The target is an archaeal methyltransferase small domain-containing protein.

Target sequence: MKQITPIEIQEIKLFSDKQVYFPREDSLLLAKQVKVFPKSKTLDLGCGTGLIGLIGAKQNAIVLCADINPNALKLTEKNAIENQLKVEVRESDLFSNIKEKFDFIYFNPPYVIEEGKRKEWIDKALDGGKNGRKVIDEFIPKIKKHLTENGKCFFLQSNLNGIKETELKLEKQLLEFEIVGREKLFFEELIVFKVWKK

Starting minibinder: MEVIKLKEGKFEVTQNGVRIIVEKNKKGDVVITVKLQTGPYMFFDAEEFREIQKKAKETTDDPDELDFIDIAVEAIEEVEKL

All structures and binding effects described here are inferred by computation rather than observed in experiments.

The first candidate makes the changes P40I/F68D in the binder, where P40 rests against target Y111 and the helical F68 against target F186. Predicted binding is far weaker, so the starting design remains the current lead. No reliable bound arrangement emerges. Placing a charged aspartate beside an aromatic ring is a plausible cost, although either change could be responsible.

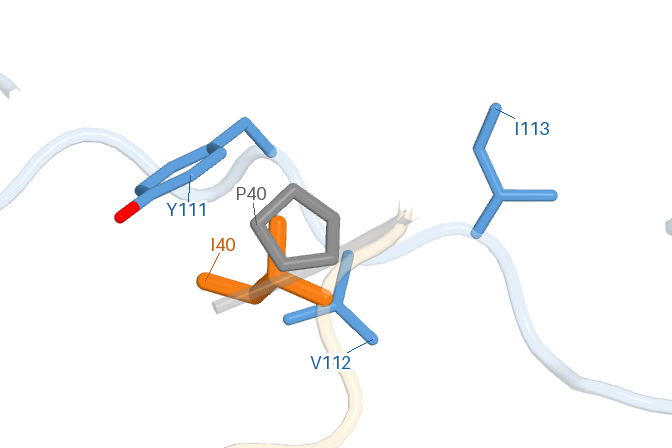
P40I overlaid on the earlier pose near target Y111, V112 and I113, with the old side chain gray, the new one orange and target residues blue. Only one of the repeated predictions is pictured each time, with dashes for its possible hydrogen bonds; the text follows the consensus of the predictions, so the two can differ.

V18K/F68L alters binder V18, a strand residue touching target F186 and F187, along with F68, which also meets F186. Predicted affinity falls sharply, and the binder cannot be placed with confidence. Lysine may be hard to bury against these rings, while leucine may cover less of the surface than phenylalanine does.

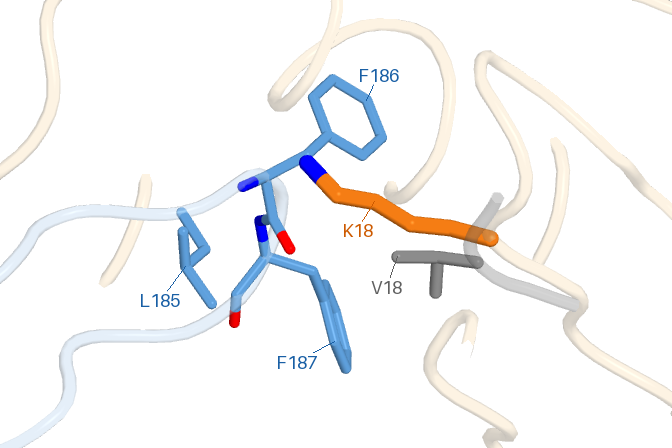
V18K overlaid on the earlier pose, with target L185, F186 and F187.

In I52T/D62G, the binder's helical I52 lies against target F187, while its loop residue D62 only grazes F186. This candidate is predicted to bind much worse. Its contacts are uncertain, but a smaller, polar threonine could weaken the hydrophobic patch, and glycine could loosen the loop.

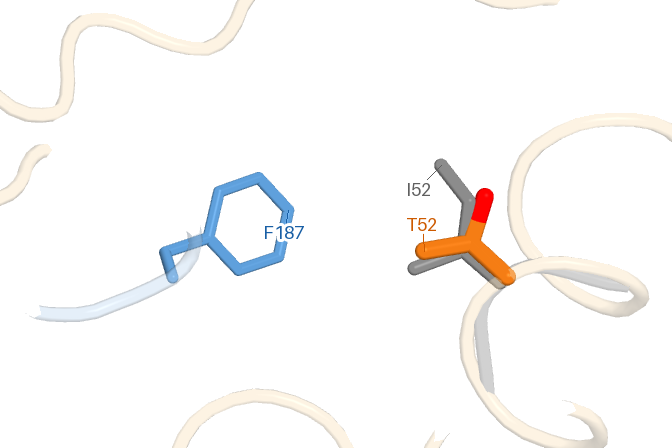
I52T superimposed on the earlier pose beside target F187.

K26R/D62S revisits D62 and replaces binder K26, a loop residue that touches target D123 and hydrogen-bonds to it through the backbone. Predicted affinity is essentially unchanged, and neither change is kept. R26 preserves those contacts and adds a salt bridge to D123, while S62 makes no persistent contact. The new charge pair may gain little because water competes for both partners.

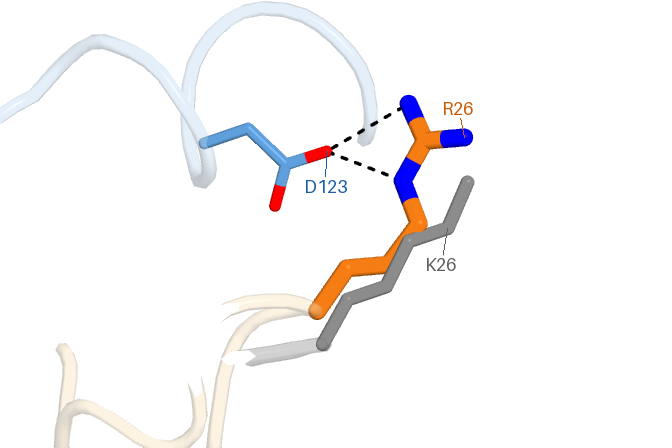
K26R next to target D123.

N16Y/Q37W changes two binder loop residues: N16 contacts target F186, and the backbone of Q37 hydrogen-bonds to target R24. The pair is predicted to destabilize the complex greatly. There is no dependable pose to explain why, though the loops may lack room for large rings.

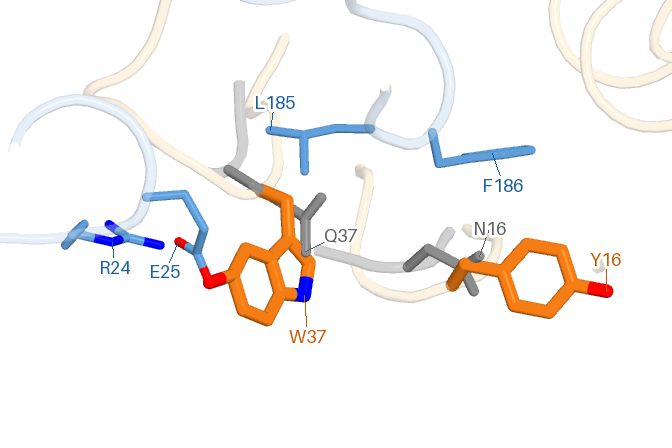
Q37W and N16Y with target R24, E25, L185 and F186.

Next comes F43L/E65I. Binder F43 sits on a strand against target I113, W121 and A125, while the helical E65 forms a salt bridge with target K184 and touches F186 and F187. Predicted binding is much weaker, with no trustworthy placement. Isoleucine cannot supply the salt bridge, and leucine may fit the phenylalanine's site poorly.

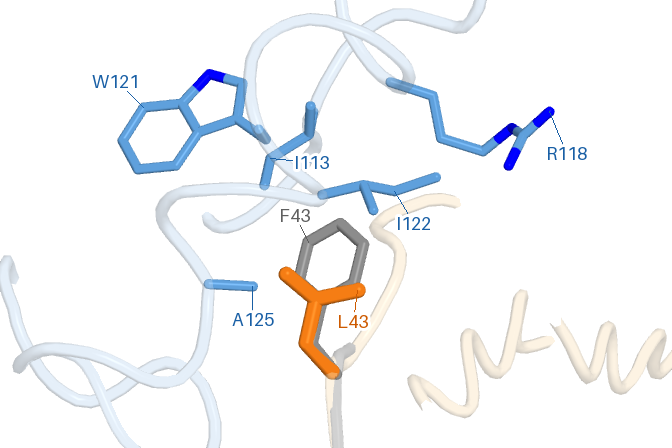
F43L overlaid on the earlier pose among target I113, R118, W121, I122 and A125.

E23F/N25T/T38I replaces three polar binder residues. E23 pairs with target R118 and touches I122, N25 meets I122 and D123, and T38 hydrogen-bonds to E188 and, through its backbone, Y21. Predicted affinity is far lower. The new contacts are unresolved, but losing the polar side chains that engage R118 and E188 could contribute.

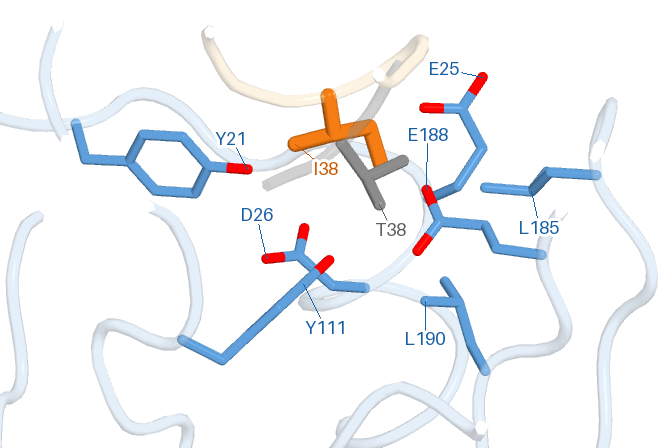
T38I with nearby target residues, including Y21, D26 and E188.

T33S/Y41E/F44L changes the binder's sheet. T33 touches target R118, Y41 lies against I113 and hydrogen-bonds to E115, and F44 just brushes L126 and N131. Predicted binding is stronger, and this candidate becomes the current lead. S33 now hydrogen-bonds to target R118, E41 forms a salt bridge with it, and L44 stays peripheral. Giving that arginine polar partners may outweigh the losses elsewhere, including the salt bridge from binder R19 to target E115.

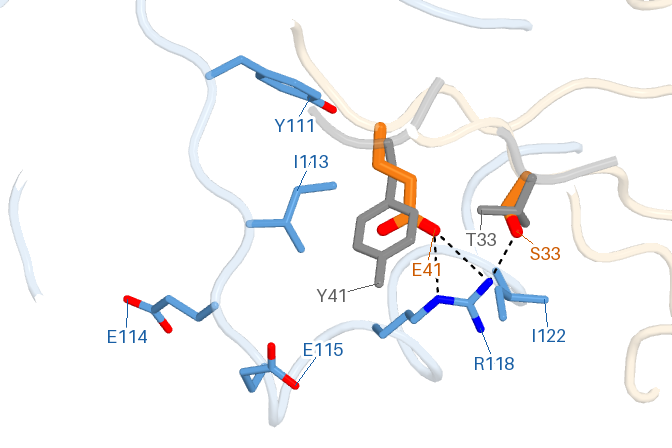
Y41E and T33S near target Y111, I113, E115 and R118.

Q37E/P40I is built on this new lead, in which binder Q37 hydrogen-bonds with target R24 and the backbone of F186, and P40 still meets Y111. Predicted affinity falls steeply. I40 keeps the Y111 contact, but E37 loses the bond to F186 and sits near target E25. Repulsion between these acids is a reasonable suspect, although P40I has now appeared in two poor candidates.

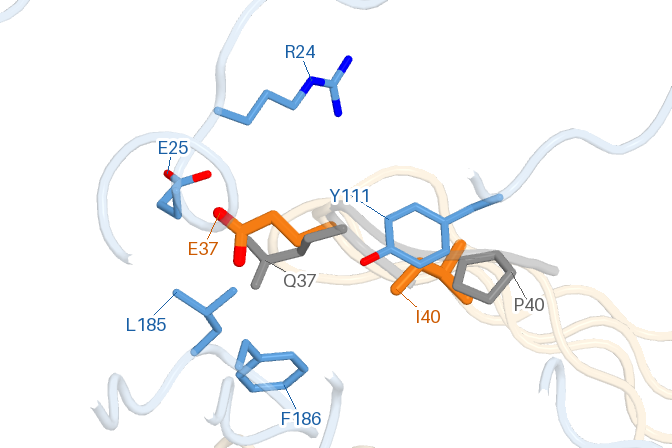
Q37E and P40I with target R24, E25, Y111 and F186.

F43I/E48R replaces binder F43, now against target I113, R118, W121, I122 and A125, and the helical E48, which has no lasting target contact. The changes are predicted to stabilize the complex, and both are carried forward. I43 retains I113, W121 and I122, while R48 only skims target G129 and K130. Binder L36 also reaches target Y111, but the contacts do not clearly explain the gain. Position 43 apparently can do without a ring.

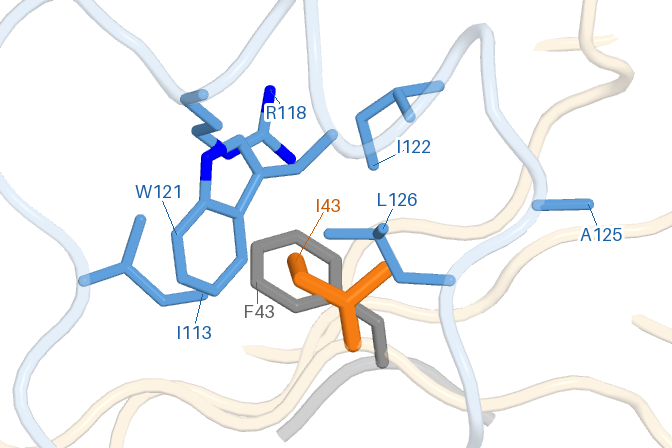
F43I among target I113, R118, W121, I122, A125 and L126.

Q15Y/K26N/V34Y alters binder strand residues Q15 and V34, which touch target F186 and F187 respectively, and K26, which touches D123. The candidate is predicted to bind far worse and yields no convincing pose. The tyrosines may crowd a region already fitted around the target's two rings.

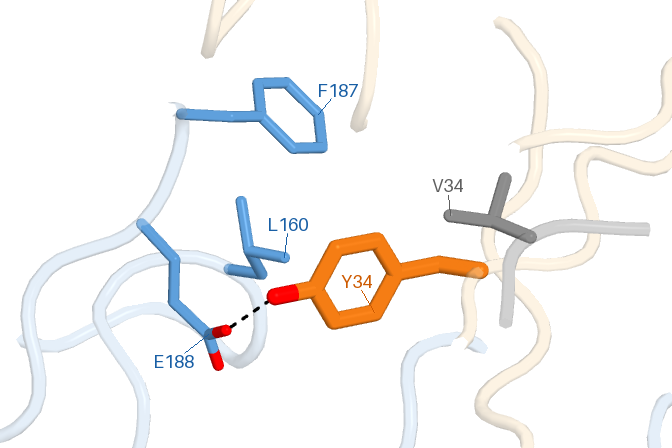
V34Y beside target L160, F187 and E188.

With K26T/A56M, the binder changes at K26, beside target D123, and at the helical A56, against F187. Predicted affinity is much lower. T26 gains hydrogen bonds to D123 and M56 still meets F187, but binder L36 loses its contacts with target Y111 and F187. The longer methionine may disturb neighboring packing, a cost that local hydrogen bonds need not repay.

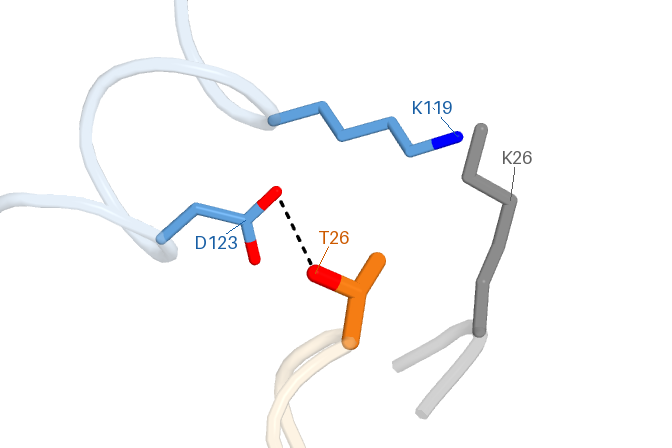
K26T with target K119 and D123.

D64T/F68R lies within one binder helix, where D64 makes no regular target contact and F68 touches target F186 and F187. Predicted binding is far weaker, and the binder's placement is uncertain. Aspartate, leucine and arginine at position 68 have all accompanied large losses. This suggests that the aromatic ring matters, although none was tried alone.

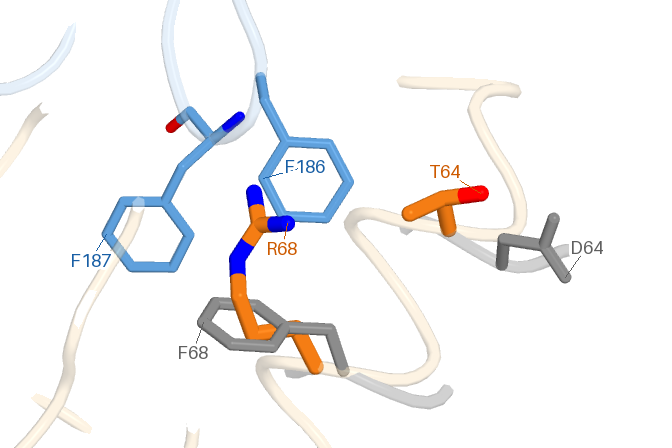
F68R and D64T overlaid on the earlier pose near target F186 and F187.

Q15A/P40K changes binder Q15, against target F186, and P40, against target Y111. Predicted affinity rises, making this the current lead. A15 keeps the F186 contact. K40 lies along target Y21 and Y111, forms a salt bridge with D26, and hydrogen-bonds to N108 and the backbone of P109. Lysine plausibly suits this site because its hydrocarbon stem can pass the rings while its charged tip finds polar partners, which isoleucine cannot engage. The alanine may also contribute.

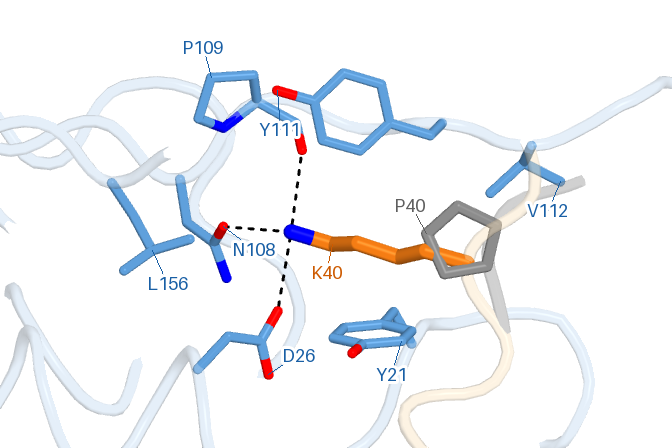
P40K among target Y21, D26, N108, P109 and Y111.

In N25M/K27H/T38Y, binder N25 touches target I122, K27 forms a salt bridge with D127, and T38 contacts R24 and D26 while its backbone bonds to Y21. Together the changes are predicted to destabilize the complex severely. M25 hardly reaches I122, H27 loses the salt bridge, and Y38 adds target L185 but gives up the Y21 bond. Binder K26 also leaves target D123, suggesting that its loop has lost its hold.

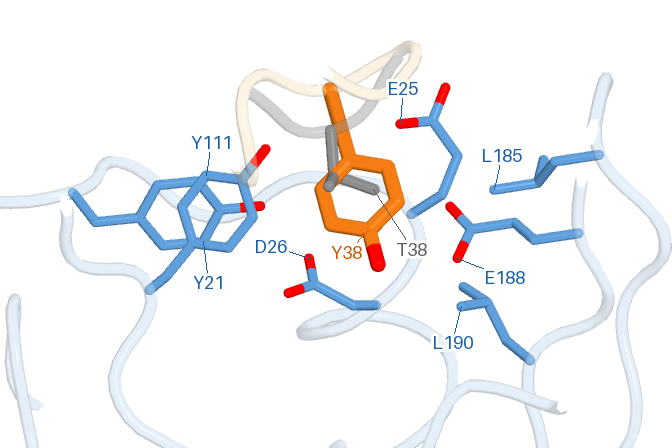
T38Y near target Y21, D26, L185 and E188.

V18S/E41S replaces binder V18, against target F186 and F187, and E41, which pairs with R118, touches I113 and shares a backbone hydrogen bond with Y111. Predicted affinity is lower, so the current lead stays. S18 no longer reaches F187. S41 keeps the Y111 bond and adds one to the I113 backbone, but lacks the salt bridge. Either loss could explain the decline, even though binder E23 now pairs with R118.

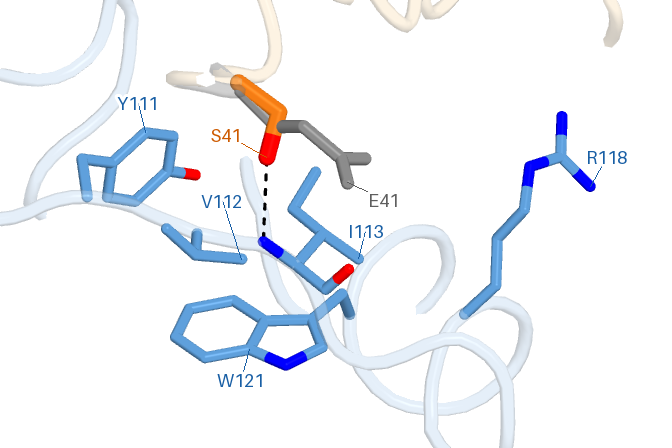
E41S with target Y111, I113, R118 and W121.

The best design overall carries Q15A/T33S/P40K/Y41E/F43I/F44L/E48R, and its predicted binding is far stronger than that of the starting design.

Final sequence: MEVIKLKEGKFEVTANGVRIIVEKNKKGDVVISVKLQTGKEMILDAERFREIQKKAKETTDDPDELDFIDIAVEAIEEVEKL

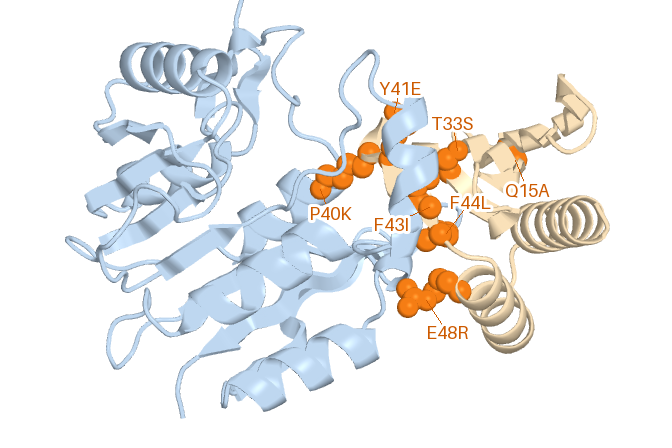
The whole final complex, with the target pale blue, the binder pale orange and side chains that differ from the start as orange spheres.

The predictions favor a close hydrophobic fit around target F186 and F187, supplied by binder V18, V34, L36, F49, I52, F68 and I69, with E65 pairing with target K184 alongside. Candidates that make these hydrophobic positions polar or charged, enlarge V34 or the nearby A56, or replace F68 are all predicted to bind worse.

Elsewhere, the predictions favor matched polar partners: lysine at binder position 40 for target D26 and N108, glutamate at 41 and serine at 33 for target R118, and lysine at 27 for target D127. A hydrophobic isoleucine serves at 43, against target W121. Binder R48, only marginal when introduced, reaches target E165 in the final model. The predictions argue against bulky replacements for binder Q37 and T38, or an acid near target E25. Because every candidate combines changes, these preferences are better supported as combinations than as effects of single residues.